# Tuning a nanobody against a Dictyostelium peptidylprolyl isomerase

The target is a peptidylprolyl isomerase from Dictyostelium, one of the enzymes that speed cis–trans interconversion of peptide bonds preceding proline.

Target sequence: MIGIVSKLIRQGTGKQALKGNLVTVHYTGKLDNNEGKKFDSSRDRSTPFSFVLGNSQVIKGWDEGVLNKKEGDLIELTIPPEFGYGNRAIGPIPAGSTLFFEVELLKVDQK

Starting nanobody (VHH): QVQLVESGGGLVRTGGSLRLSCAASGSISHGYILKWYRQAPGLQREWIATIDWDGDAEYASSVEGRFTGSRENEETVYLYLNNLEPEDTAVYYCEVFLLLRGKSYWGQGTQVTVSS

Structure prediction before any mutation:
């Protein structure tokens, strides 16, 4: 079983993101890897995305990949299908696809 | 919570045109894939179009060349129905798959009726 792969690109100095925290990120998502086709980016809309960490509000790879990261971190996540969409084809996204995300952790609300 | 509302249906003569819309009434915060389906009386629901995150569209052969999907903004996607024929009569539905959430949401449908 291959898990997610996380790479720290820039280390932040702020609060650590824990399960139950409301986290706010900028992200860019691509198919397969960093050279793949972009399918979404919050930066293109200048609107950050927020979710409650560890509460299955996002795909499993995000809940696992963002856990314990710090405000200000910039990370790259490579998410195998078991942590993404599995064997489900999603429009132009083939079944069994690996997903790639660049995620910048902008804010952690620990309360 | 995403809630979707289809609109733009109605009664039109053969050869006519309609513009359907699928609009979110909640927050569609980020990337999604939108599909259009239709269901004629007594038949199974049929996929007719997919509009991806870039606004690029793919169509079923039954409607290709006559229907055009386009992405208006983050919350609204259109389906232009041209050269309508009686067999296009159906309830038209949209489905939105939110890429970050890994989940689909459906609208309630809008009726299109094409008279001869």
């Amino acid at each position: 079983m291959i898990g997610i792969v996380s790479k720290l690109i820039r280390q932040g100095t702020g609060k650590q993101a824990l399960k139950g925290n409301l986290v706010t990120v900028h992200y860019t998502g691509k198919l397969d890897n960093n050279e793949g086709k972009k399918f979404d980016s919050s930066r293109d809309r200048s609107t950050p995305f927020s979710f409650v960490l560890g509460n299955s509000q996002v795909i499993k790879g995000w809940d696992e990949g963002v856990l314990n990261k710090k405000e200000g971190d910039l990370i790259e996540l490579t998410i195998p299908p078991e942590f993404g969409y599995g064997n489900r084809a999603i429009g132009p996204i083939p079944a069994g696809s690996t997903l790639f995300f660049e995620v910048e952790l902008l804010k952690v609300d620990q309360k | 919570q995403v809630q979707l509302v289809e609109s733009g249906g109605g009664l039109v003569r053969t050869g006519g045109s309609l513009r359907l819309s699928c609009a979110a009434s909640g927050s569609i915060s980020h990337g999604y894939i939108l599909k259009w389906y239709r269901q004629a009386p007594g038949l199974q629901r049929e996929w007719i179009a997919t509009i991806d995150w870039d606004g690029d569209a793919e169509y079923a052969s039954s409607v290709e060349g006559r229907f055009t999907g386009s992405r208006e903004n983050e919350e609204t996607v259109y389906l232009y129905l041209n050269n309508l024929e009686p067999e296009d009569t159906a309830v038209y539905y949209c489905e939105v798959f939110l890429l970050l959430r890994g989940k689909s949401y459906w609208g309630q449908g809008t009726q299109v009726t094409v008279s001869s």

The target's site includes an aromatic pocket formed by Y27, F49, W62 and F101, further hydrophobic surface at F39, Y85, I90 and P92, and the charged residues D40, R45 and R88.

Numbering is sequential along each chain, not an antibody scheme, and residues belong to the binder unless assigned to the target. All structures here are computed models and all outcomes are predictions from them, not measurements. Each mutant is built on and compared with the template, the best design so far.

## D56N

What happens when D56N removes a negative charge from CDR2?

Result: The mutant ranks about the same, and the template stays. Neither aspartate nor asparagine makes a lasting contact with the target here.

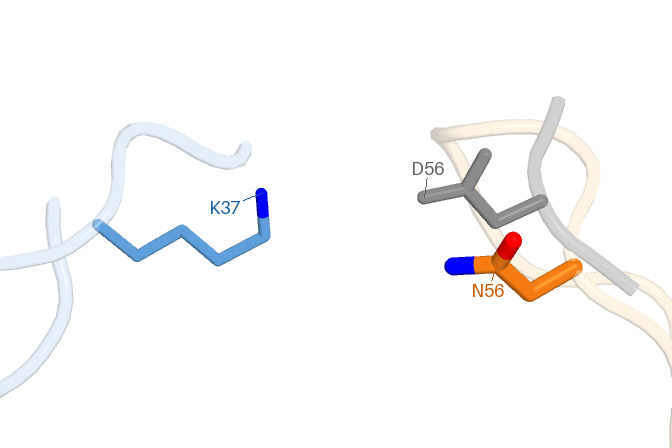
D56N near target K37, with the old side chain gray, the new one orange and the target blue. Here and below, any dashes link polar atoms that lie close in one sampled model; the description keeps to bonds found in a majority of the models.

## D56E, F97E and R101S

How does D56E in CDR2 fare alongside F97E and R101S in CDR3?

Result: It ranks lower and is dropped. F97 lies against target Y85, R88 and I90. Glutamate keeps target I90 and forms a salt bridge with target R88, but loses target Y85. Position 56 stays off the interface, and 101 only grazes it before and after. The charge pair may be a poor substitute for ring packing, though no mutation is isolated.

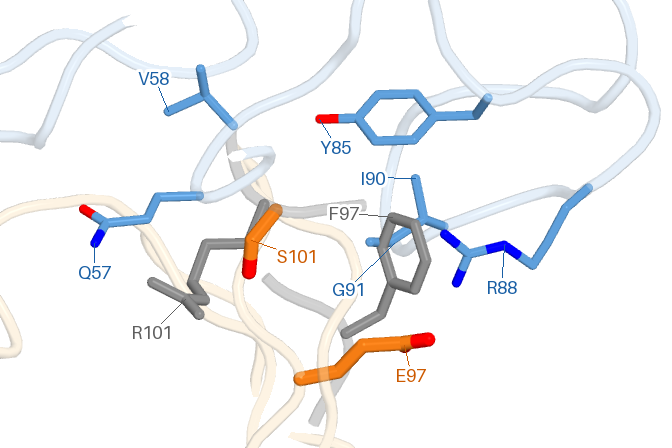
F97E and R101S with target Q57, V58, Y85, R88 and I90.

## G31S, L99H and L100Y

What follows from G31S in CDR1 with L99H and L100Y in CDR3?

Result: The mutant ranks far worse and is discarded. In the template, L99 meets target F39 and Y85, L100 fills the aromatic pocket, and the G31 backbone hydrogen-bonds to target D40. The mutant cannot be placed reliably. Polar rings may fit badly where the leucines sat, but the blame cannot be assigned.

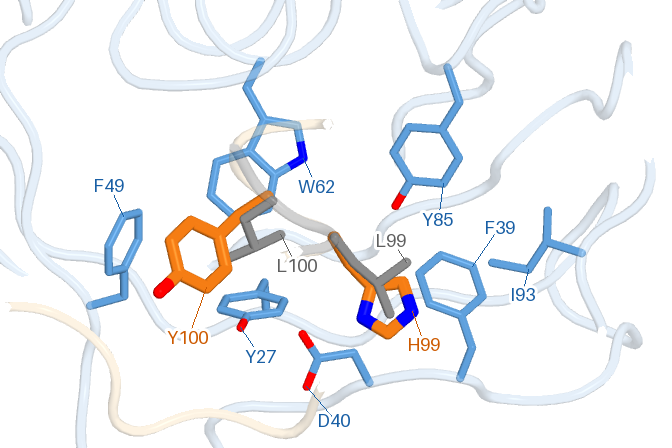
L99H and L100Y among target Y27, F39, F49, W62 and Y85.

## G31A, I33L and F97L

How do G31A and I33L in CDR1 combine with F97L?

Result: The modelled interface deteriorates, so the template stands. A31 loses the bond to target D40, L33 gives up target P92, and L97 keeps only target I90. The binder shifts, and W53 leaves target F39 and P92. Even mild substitutions can together reposition a binder.

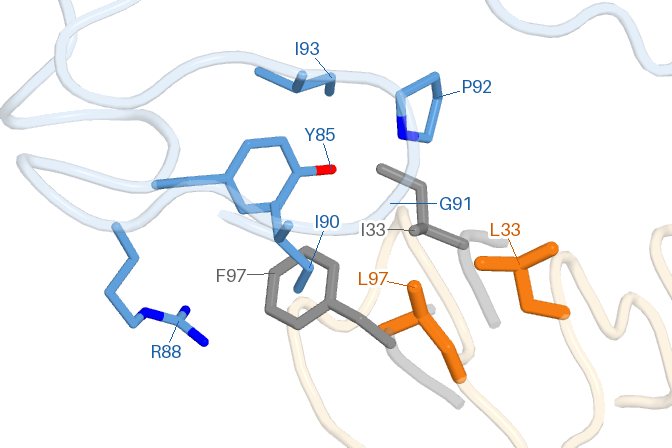
F97L and I33L beside target Y85, R88, I90, G91 and P92.

## G102D

What does an added acid in CDR3, G102D, do?

Result: The ranking is essentially unchanged, and the mutation is not kept. Glycine hardly reaches the target, whereas aspartate rests on target Y85 and pairs with target R88. Elsewhere, R101 gains a hydrogen bond and W53 loses target P92, so gains and losses may cancel.

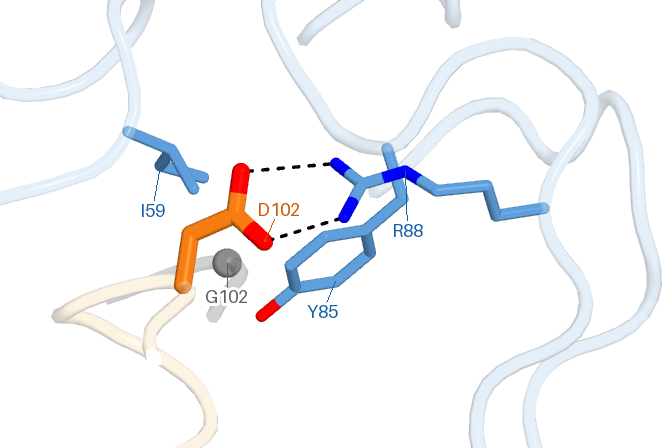
G102D with target I59, Y85 and R88.

## G31L, D52W and W53L

Where does G31L rank when joined by D52W and W53L in CDR2?

Result: It ranks far lower and is set aside. The template's W53 spans target K37, F39, P92 and I93, and D52 also meets target P92. No dependable arrangement emerges for the mutant. Added bulk at 31 or 52, or the missing ring at 53, could be responsible.

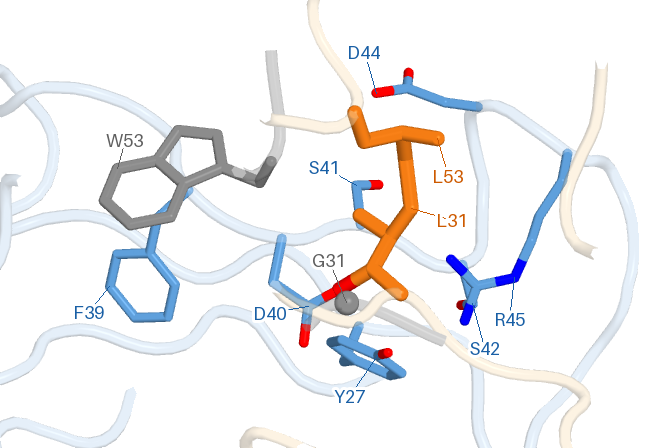
G31L and W53L near target Y27, F39, D40 and R45.

## G31H, F97L and S104D

What comes of G31H in CDR1 plus F97L and S104D in CDR3?

Result: The mutant greatly underperforms in silico and is dropped. Its placement is uncertain, leaving only the old contacts as clues: G31 bonds to target D40, while F97 and S104 both engage target R88. Histidine may crowd the first spot as the other mutations disturb the second.

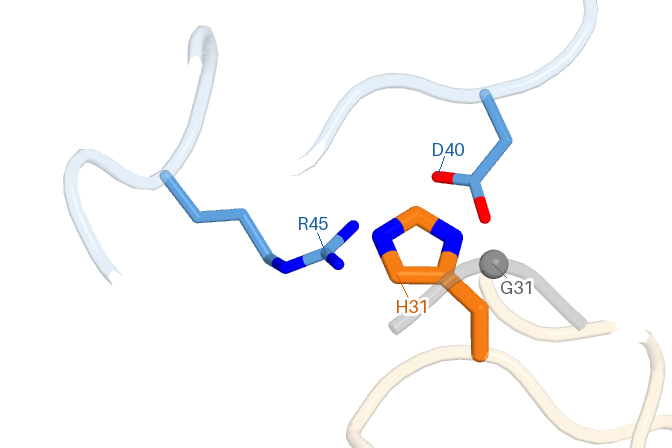
G31H beside target D40 and R45.

## F97S

How does the design respond to F97S alone?

Result: It ranks worse, so F97 stays. Serine still reaches target I90 but loses target Y85 and R88, and new contacts at H30 and L99 do not compensate. This single mutation suggests that the broad phenyl ring matters here.

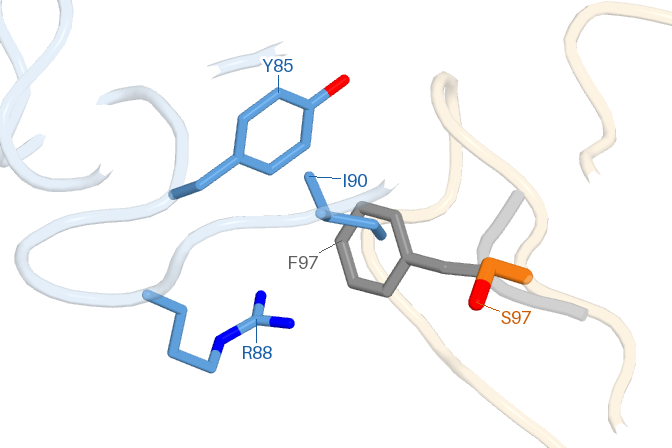
F97S with target Y85, R88 and I90.

## S29G, G31E and R101M

What about S29G and G31E in CDR1, together with R101M?

Result: This combination ranks far worse and is discarded. The template's S29 and G31 backbones bond to target R45 and D40, respectively, but the mutant has no trustworthy docked position. Glutamate beside target D40 could bring both crowding and repulsion, although its effect is not isolated.

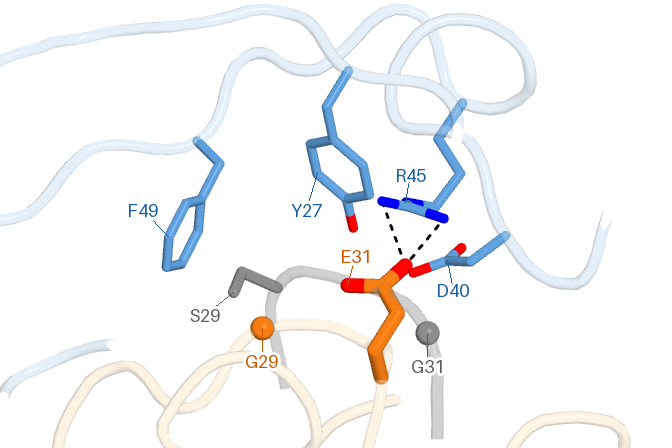
G31E and S29G near target Y27, D40, R45 and F49.

## D56N, L100F and S104G

How do L100F and S104G in CDR3 fare with D56N?

Result: They rank far lower, and the template stays. The complex cannot be modelled with confidence. Since D56N alone is neutral, suspicion falls on the others: phenylalanine may be too bulky for the leucine's pocket, and glycine lacks the hydroxyl that bonds to target R88.

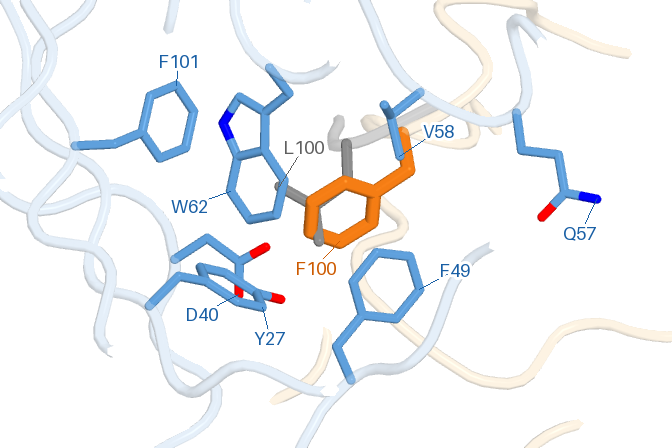
L100F among target Y27, F49, W62 and F101.

## L99I

Does L99I, a swap between isomers, make a difference?

Result: The mutant underperforms in silico, so L99 remains. Isoleucine keeps target F39 and the backbone hydrogen bond to target Y85, but no longer packs against that tyrosine. Branching closer to the backbone apparently fits this surface less well.

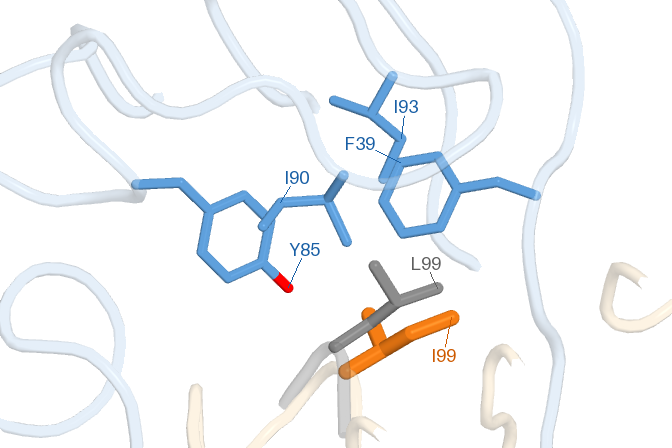
L99I with target F39, Y85, I90 and I93.

## I33V

What happens when I33V trims one carbon from CDR1?

Result: The mutant ranks higher and becomes the template. Isoleucine leans on target P92, whereas valine meets target I90. The shorter side chain may let this hydrophobic target loop settle more comfortably against the binder.

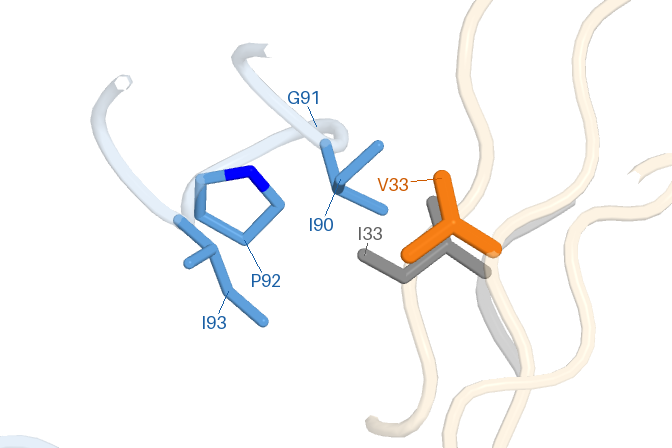
I33V beside target I90, G91, P92 and I93.

## D56T

How does a threonine in CDR2, D56T, compare?

Result: It ranks lower and is not kept. Neither residue touches the target consistently, so the contacts do not explain this outcome.

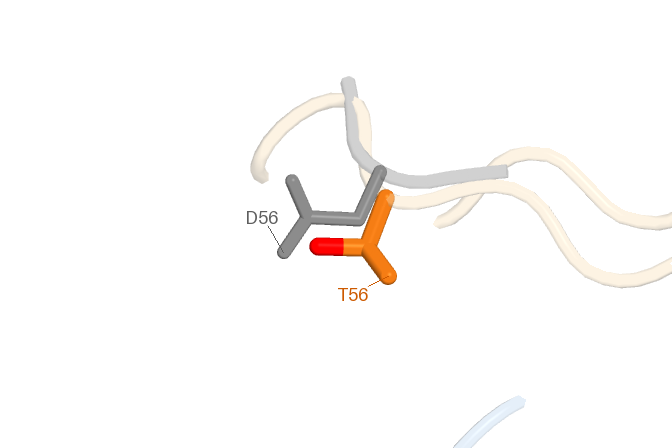
D56T, with no target residue near enough to draw.

## S29D, G31S and K103R

What follows from S29D and G31S in CDR1 with K103R in CDR3?

Result: The modelled interface improves, and all three join V33 in the template. S31 hydrogen-bonds to target D40 through its side chain, where glycine used its backbone. D29 loses the bond to target R45, and R103 keeps lysine's bond to the backbone of target S56. Elsewhere, W53 gains a bond to the backbone of target F39 and L99 reaches target D40, while H30 leaves target Y27 and F49.

No single mutation can take the credit. Still, serine evidently can fit at 31, which points to the leucine replacements as the likelier problem in the earlier G31S mutant.

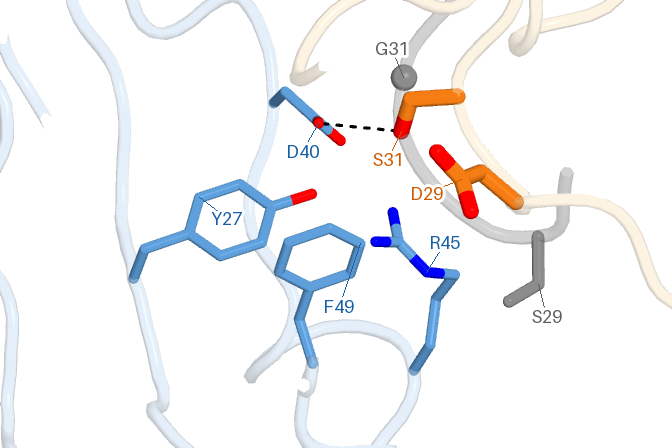
G31S and S29D near target Y27, D40, R45 and F49.

## D29E, H30T and F97W

Where do D29E and H30T in CDR1 rank when combined with F97W?

Result: They rank worse, and the template holds. E29 engages target R45 and F49, while T30 trades histidine's contact with target R45 for target D40. Tryptophan keeps target R88 and I90 but misses target Y85, and W53 loses its hydrogen bond. A larger ring may fit less well, though the CDR1 mutations could also contribute.

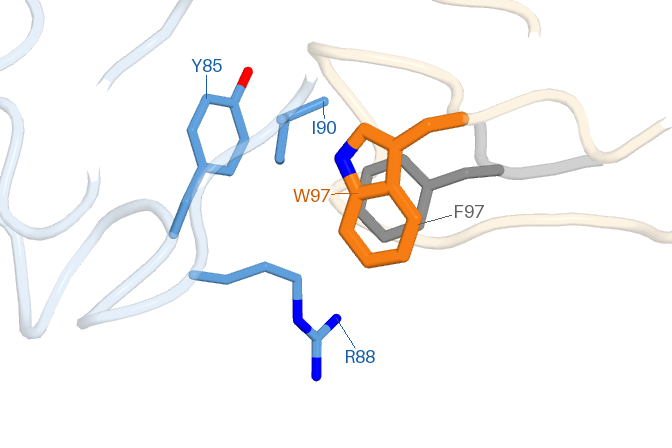
F97W with target Y85, R88 and I90.

## W53L

What does W53L do by itself?

Result: The modelled interface deteriorates, so W53 stays. Tryptophan covers target F39, D40 and P92 and bonds to the backbone of target F39. Leucine retains only target P92, probably because it lacks both the indole's breadth and its hydrogen-bond donor.

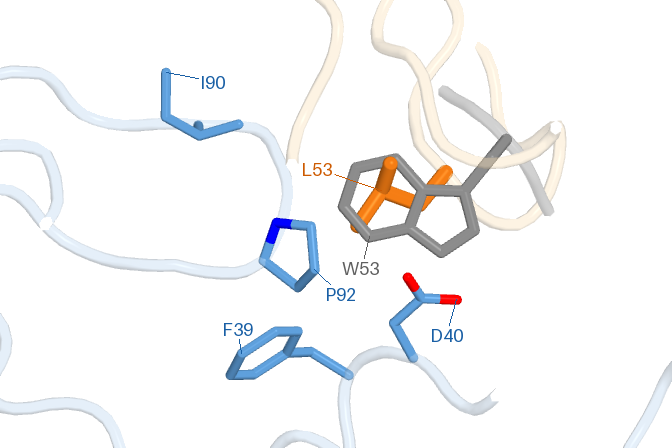
W53L beside target F39, D40, I90 and P92.

## G102D on the current template

How does G102D behave in this changed setting?

Result: It again ranks about level and is left out. Aspartate forms the salt bridge to target R88 that glycine cannot, but F97 loses its contact with that arginine, amid other rearrangements. One interaction may simply displace another.

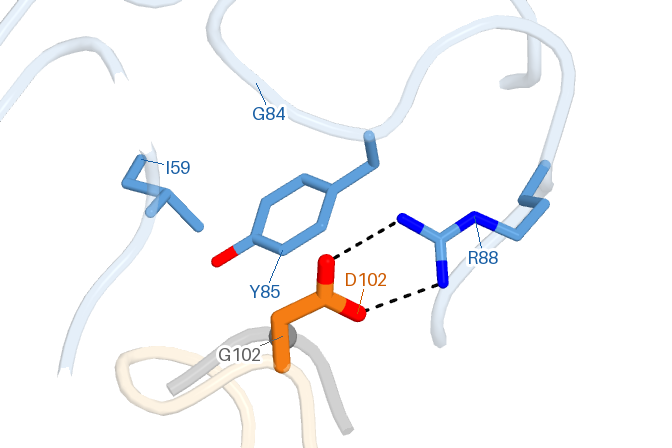
G102D with target I59, G84, Y85 and R88.

## D54T, F97M and R103H

What comes of D54T in CDR2 with F97M and R103H in CDR3?

Result: The mutant ranks lower and is dropped. T54 gains target P92, and H103 preserves the bond to target S56, but methionine keeps only target I90 from the phenylalanine's partners. The lost ring is a plausible cause, though not isolated here.

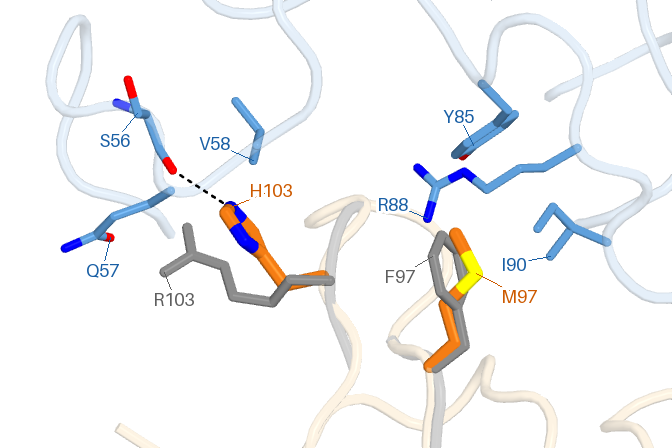
F97M and R103H near target S56, Y85, R88 and I90.

## The resulting design

The best design carries S29D, G31S, I33V and K103R. It ranks far higher than the starting nanobody, and its interface is predicted with confidence.

Final sequence: QVQLVESGGGLVRTGGSLRLSCAASGSIDHSYVLKWYRQAPGLQREWIATIDWDGDAEYASSVEGRFTGSRENEETVYLYLNNLEPEDTAVYYCEVFLLLRGRSYWGQGTQVTVSS

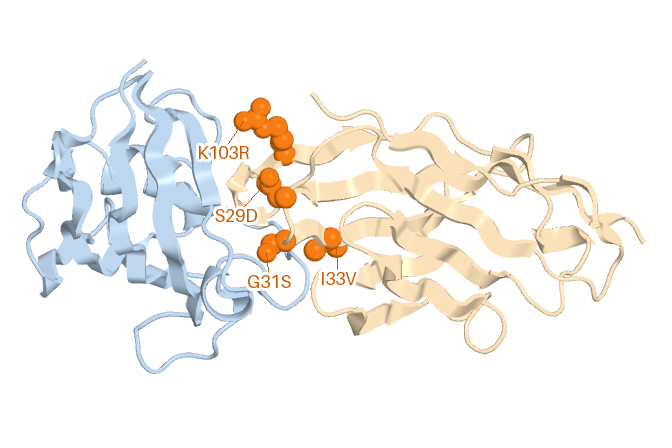
The final complex, with the target pale blue, the binder pale orange and the side chains that differ from the start as orange spheres.

## What this target wants from a binder

The predictions favor a precisely shaped hydrophobic core: phenylalanine at 97 across target Y85, R88 and I90, leucine at 99 against target F39 and Y85, and tryptophan at 53 over target F39, D40 and P92. Single mutations support each choice, as well as valine over isoleucine at 33. Leucine at 100 occupies the aromatic pocket and bonds backbone to backbone with target I59, although its replacements appear only in combinations.

Around this core, the favored design places a small hydrogen-bonding serine at 31 beside target D40. H30 meets target R45, E95 pairs with target R88, and R101 and R103 bond to the backbone of target Q57 and S56.

The models argue against losing packing on target Y85 and, more tentatively, against large residues at 31 or rings at 99 and 100. Extra salt bridges to target R88 bring no predicted gain in these mutants, so preserving the hydrophobic fit comes first.